A helical minibinder against a Variovorax hydrolase

The target, a hydrolase from Variovorax or possibly one domain of it: MILFLDFDGVLHPEGESHILNGGVDFCFLPRLEALLREFPHVKIVISSSWREQLLYKTLLKPFSSDIRSRILGATPHSGFGLPPPYGQREGEILAWLQIHDAVDEPWVALDDAYWQFDHCKDHLVTCGSFTGFDDKASAELRARFEGISR

The starting binder, 70 residues long: QILSLAELKKLLIKLYIEWRKLEEAFDFVIYSSSDSGSSYGKELERAYYRFADRLKERIRYLRIRLRQAA

In silico complex, binder last:
């Protein structure tokens, strides 16, 4: 199974309240990593737009070494000739699957930008942008990992 | 030119407040519409999502700048 992983609104909440309260980037990453250690069959592909601004090695720095070794890469950047901006995240994920001959692989996306998914909404575990990977989102992702591991 | 850490943080907060205001305005208009599934309602949703995407892009740029400055 492949997890397509977003950052903003997932691994940390968005919103002025998080910033004003001294909240830190990647505050939900320990929770996600604990879950991923329970399901060693899950591989990770980074779908965050942070890949557009950072070198791949820098992009991986927040991850623990054992989880980092399970990261297969990042989705291709949507540019000229890629799917329309509306549904852009879905298109980038589908492109990655096609490039790696993995179109039949089970996959799930963890993302807050639900409007960037159109035909593949059934693959999406949606985070609230201002709440991130909270207990509700974590329980939904666990259920997806358990469904495949069976 | 080069923004200070405090100026970057202030701009990030301003963009988050703008996003919240945009979301509230969008919700108000859709809630007041007699047909949220209409072609008008769908055009409004697309406009909101396009603006939300632009704000998220600027926010990401600022968050990364703040992290690198820390």
């Amino acid at each position: 199974m492949i997890l397509f992983l977003d950052f903003d609104g997932v691994l940390h909440p968005e919103g002025e309240s998080h910033i004003l309260n001294g909240g830190v980037d990647f505050c939900f990453l320990p929770r996600l990593e604990a879950l991923l250690r329970e399901f060693p069959h899950v591989k990770i592909v980074i779908s965050s737009s942070w890949r557009e601004q950072l070198l791949y090695k820098t992009l991986l720095k927040p991850f623990s070494s054992d989880i980092r070794s399970r990261i297969l890469g990042a989705t291709p950047h949507s540019g000229f000739g890629l799917p329309p901006p509306y549904g852009q995240r879905e298109g980038e994920i589908l492109a990655w699957l096609q490039i790696h001959d993995a179109v039949d692989e089970p996959w799930v996306a963890l993302d807050d930008a639900y409007w960037q998914f159109d035909h593949c909404k059934d693959h999406l575990v949606t985070c609230g942008s201002f709440t991130g990977f909270d207990d509700k989102a974590s329980a939904e992702l666990r259920a997806r990992f358990e469904g495949i591991s069976r | 030119q080069i923004l200070s850490l405090a100026e970057l943080k202030k701009l990030l907060i301003k963009l988050y407040i703008e996003w919240r205001k945009l979301e509230e305005a969008f919700d108000f208009v859709i809630y007041s519409s007699s047909d949220s599934g209409s072609s008008y309602g769908k055009e409004l949703e697309r406009a909101y999502y396009r603006f939300a995407d632009r704000l998220k892009e600027r926010i990401r740029y600022l968050r990364i700048r703040l992290r690198q400055a820390a």

The site combines acidic target residues (D8, E14, E16, D25, E52, D112) with hydrophobic ones such as I19, L20, W50, W115 and F130. The binder's first helix lies along target E14 to L20, and its second runs from target W115 to W50. All structures and binding outcomes here are computed predictions, not measurements. Each variant is compared with the baseline, the best design so far.

The first variant combines R20K and R63F. Binder R20 forms a salt bridge with target E16, while R63 pairs with target D8 and D25 and hydrogen-bonds to H12. By the score the variant is far inferior, and no reliable pose emerges. An uncharged ring probably suits the acidic residues poorly, though either edit could be responsible.

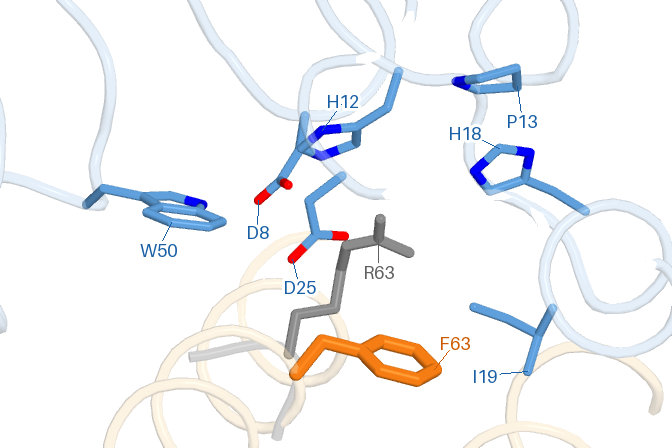
R63F, overlaid on the earlier pose near target D8, H12 and D25, with the old side chain gray, the new one orange and target residues blue. Here and below, any dashes link polar atoms that lie close in one sampled model; the text follows the consensus of the predictions, so the two can differ.

Next come I17R and W19H. Binder I17 rests on target E16, and W19 on target E14, S129 and F130. This pair is far inferior by the score, with no dependable placement. Both edits replace hydrophobic surface with polar groups, which may be the cost.

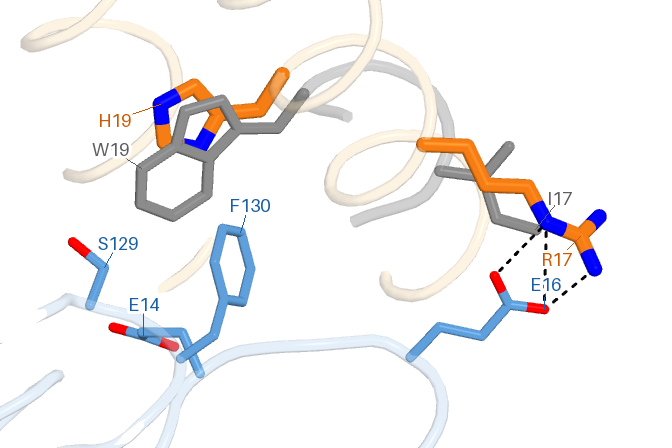
W19H and I17R with target E14, E16, S129 and F130.

Y61K replaces a binder tyrosine that only grazes target Q53. The score is essentially unchanged. Lysine lies against Q53, while binder R60 loses a hydrogen bond to target S49. The ring seems dispensable here, but the baseline stays.

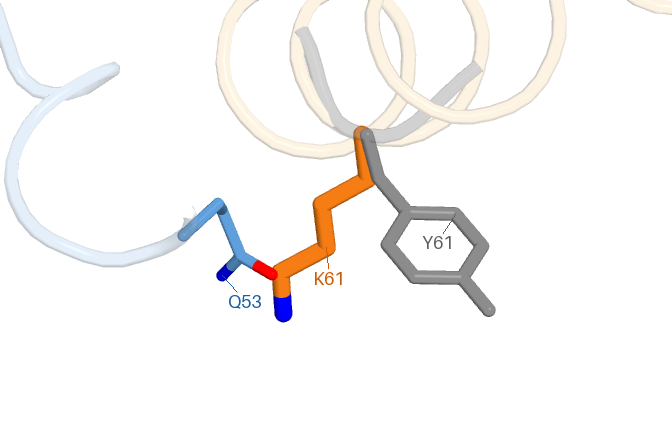
Y61K beside target Q53.

R60M arrives with I64V. Binder R60 hydrogen-bonds to target S49 and Q53, pairs with E52 and leans on W50; I64 touches target W50, Q53 and L54. The variant is superior by the score, and both edits enter the baseline. Methionine packs against target S49, W50 and Q53, valine keeps the isoleucine's partners, and binder Q68 now reaches target L54. Nonpolar packing may be worth more here than polar bonds that require shedding water, although the edits cannot be credited separately.

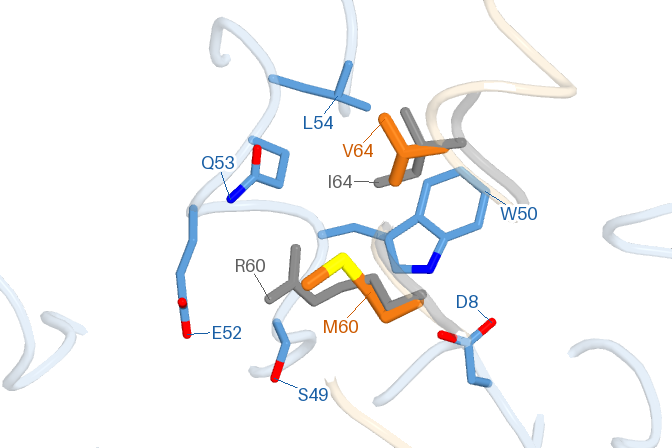
R60M and I64V with target S49, W50, E52, Q53 and L54.

K42R alters a binder position with no lasting target contact. The variant is level with the baseline by the score and is not kept. Arginine also stays clear of the target, and a new contact between binder R46 and target Y86 brings no evident benefit.

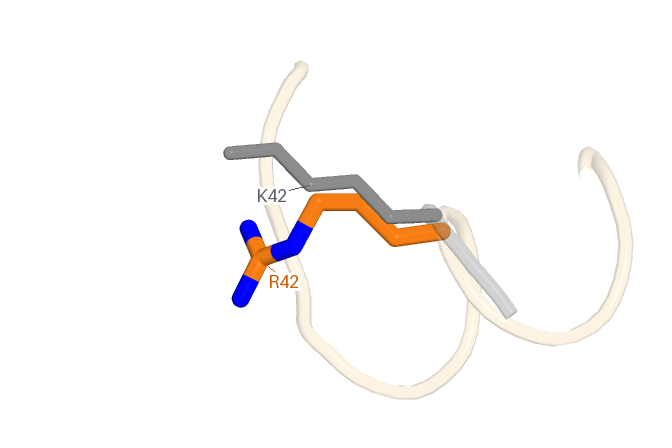
K42R, with no target residue near enough to draw.

L12I and I13V change binder residues that both touch target I19, with I13 also meeting L20. The score hardly moves, and neither edit is retained. Both new residues keep those partners, and valine adds target E16. Elsewhere, binder A52 leaves target W115, and R63 trades target D8 and H12 for the P13 backbone. Branched hydrophobic side chains appear fairly interchangeable on this patch.

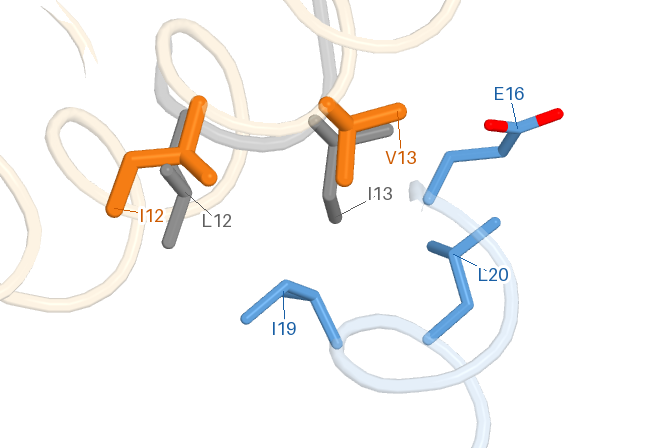
I13V and L12I with target E16, I19 and L20.

The next variant carries Y49F and K56Y. Binder Y49 lies against target Y114 and W115, and K56 bridges to target E14 and D112 while resting on W115. The result is far inferior by the score, and the binder cannot be placed with confidence. Losing the charge between those carboxylates is a plausible cause, though the missing hydroxyl at binder position 49 may contribute.

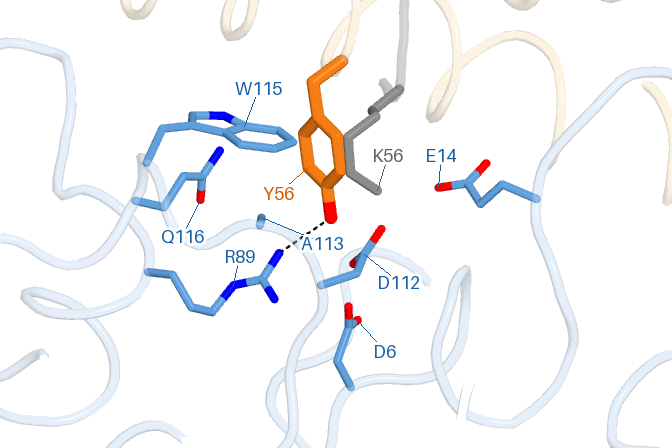
K56Y with target E14, D112, W115 and Q116.

I17F and Y61D replace binder residues touching target E16 and Q53, respectively. By the score, this variant falls far below the baseline. Phenylalanine still meets E16, aspartate scarcely reaches Q53, and binder Q68 loses target L54. These small shifts do not explain so large a drop; added negative charge near an acidic surface is one possibility.

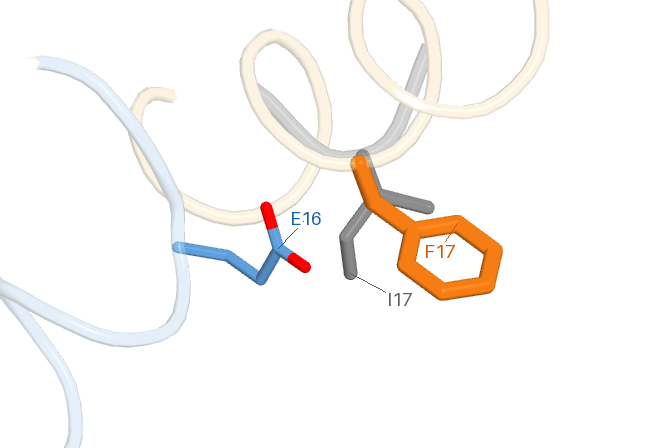
I17F beside target E16.

L12A is paired with R63F, shortening the binder leucine on target I19 and replacing the arginine that engages target D8, D25 and H12. The variant is far inferior by the score and has no credible pose. R63F is common to this result and the first, which casts suspicion on it without isolating it.

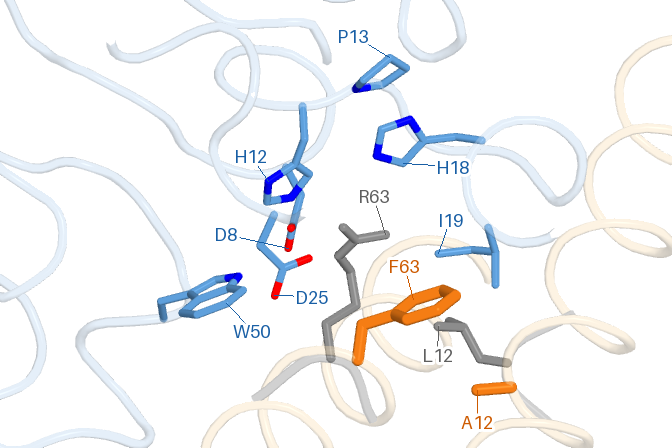
R63F and L12A, overlaid on the earlier pose, with target D8, H12, I19 and D25.

Y16S removes a binder ring that covers target E14, G15, E16 and I19 and hydrogen-bonds to E14. This single edit proves superior by the score and is carried forward. Serine touches only target G15 and E16, but binder R20 gains target F130, and R63 gains a salt bridge to target E14 while losing its hydrogen bond to H12. The smaller residue probably frees E14 for a charged partner.

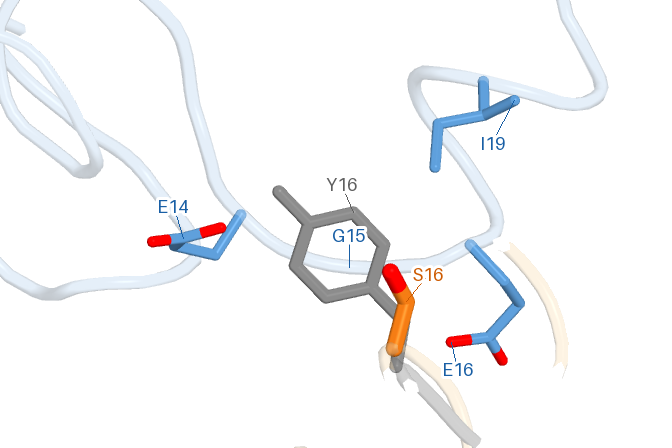
Y16S with target E14, G15, E16 and I19.

R63K changes the binder arginine that now pairs with target D8, E14 and D25, touches H12 and W50, and hydrogen-bonds to the P13 backbone. Lysine is inferior by the score. It keeps D8, E14 and W50 but loses the rest. Charge alone seems insufficient: arginine's broad guanidinium group can serve more partners at once.

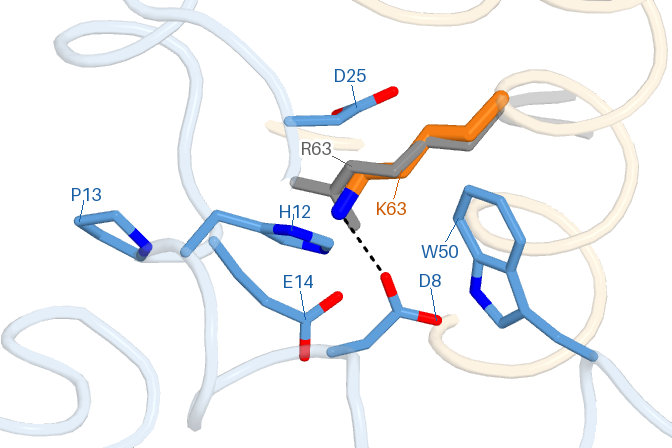
R63K with target D8, H12, P13, E14, D25 and W50.

I13Q comes with R46F. Binder I13 sits on target I19, and R46 has no persistent contact in this comparison. The score marks the variant as far inferior. Glutamine touches target L20 instead of I19, and phenylalanine reaches target P85 and Y86. A polar amide on a hydrophobic patch may be to blame, but the new ring's effect is unresolved.

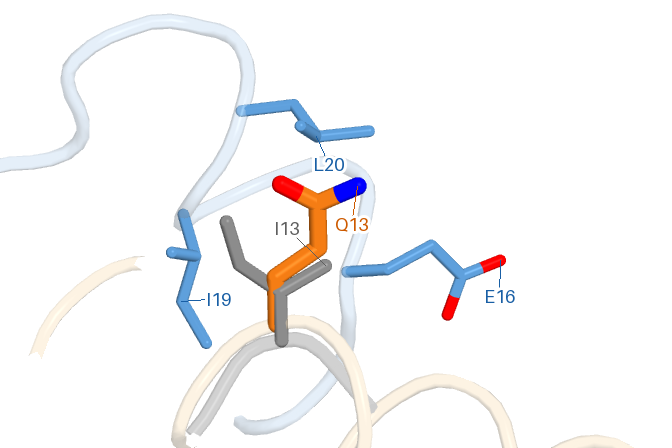
I13Q with target E16, I19 and L20.

W19F and G41M follow. Binder W19 contacts target E14, S129 and F130, while G41 has no steady partner. The pair is superior by the score and joins the baseline. Phenylalanine keeps the same contacts and methionine makes no lasting ones, so contacts do not explain the gain. A compact nonpolar ring may fit better, unlike the polar histidine tried earlier, or replacing glycine may steady the binder's helix.

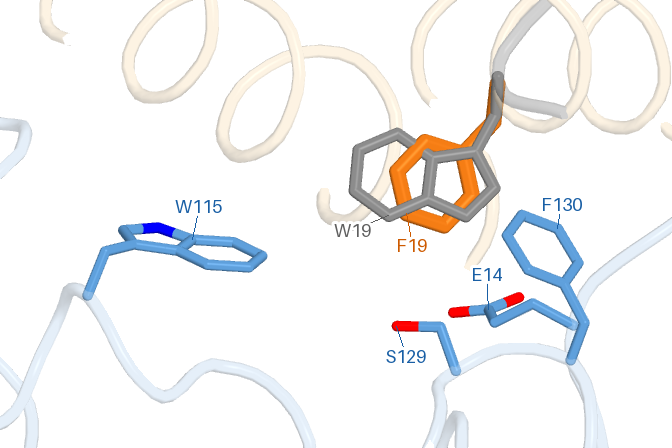
W19F with target E14, W115, S129 and F130.

E45V and R67F change a binder glutamate without steady contact and an arginine lying on target F26 and W50. The variant ties with the baseline by the score and is set aside. Valine stays off the target; phenylalanine keeps F26 and W50 and adds L54 and P62, while binder M60 loses target D8. Position 67 apparently can do without its charge.

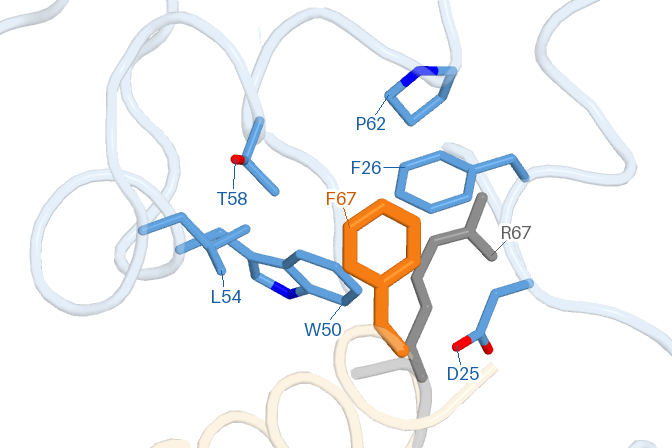
R67F with target F26, W50, L54 and P62.

R20E is combined with A52P. Binder R20 pairs with target E16 and touches F130, and A52 rests on target W115. By the score the combination is far inferior, yielding no trustworthy pose. Glutamate would face a like charge and proline would disturb the helix; either could suffice.

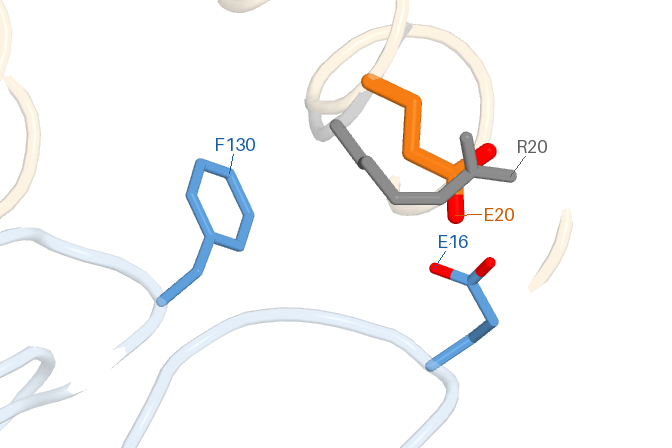
R20E, overlaid on the earlier pose, with target E16 and F130.

I13A trims the binder isoleucine that spans target I19 and L20. The shorter residue is inferior by the score. Alanine reaches only L20. Since valine kept I19 and glutamine lost it, the position likely needs enough hydrophobic bulk to cover that residue.

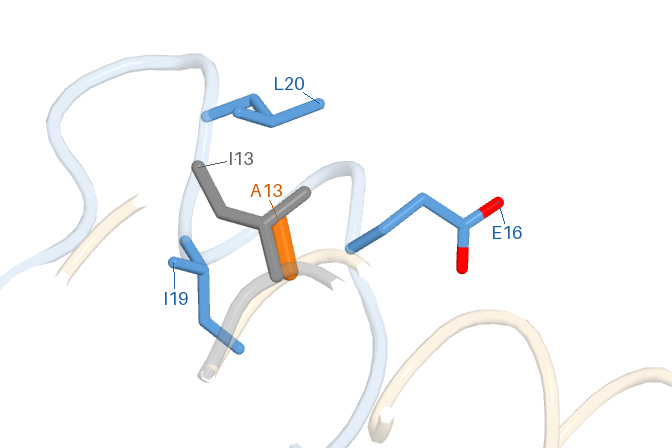
I13A with target E16, I19 and L20.

E23V replaces a binder glutamate resting on target F130. The score is about the same, so the baseline stands. Valine also touches F130, suggesting that this contact does not depend on charge.

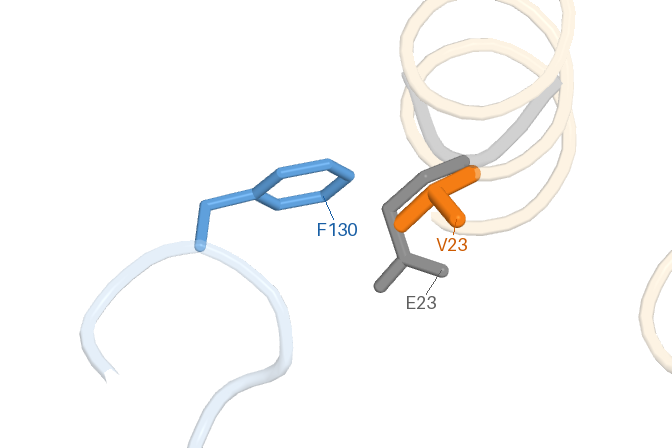
E23V beside target F130.

The best design carries Y16S, W19F, G41M, R60M and I64V. It is far superior to the start by the score, and its interface is predicted with confidence.

Its sequence: QILSLAELKKLLIKLSIEFRKLEEAFDFVIYSSSDSGSSYMKELERAYYRFADRLKERIMYLRVRLRQAA

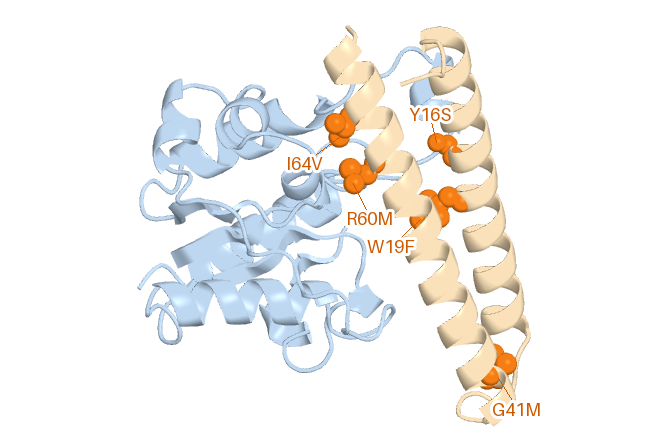
The final complex, with the target pale blue, the binder pale orange and the side chains that differ from the start as orange spheres.

The predictions favor a binder that meets this target's acidic residues with positive charge and its hydrophobic patches with moderately sized nonpolar groups. The clearest preferences, from single edits, are arginine at binder position 63 facing target D8, E14 and D25, serine over tyrosine at 16, and a branched hydrophobic residue at 13 covering target I19 and L20. Paired edits suggest keeping binder K56 between target E14 and D112, R20 beside target E16, and I17, with F19 against target F130 and M60 and V64 against target W50. Binder Y49 and D53 also contact target W115, though neither is tested alone.

Binder positions 23, 42 and 67 tolerate the substitutions tried, and 61 accepts lysine. The predictions argue against shortening binder residue 13 to alanine or replacing R63 even with lysine and, less certainly, against aromatic rings in place of the salt-bridging residues, new acidic groups near the target's carboxylates, and proline within a helix.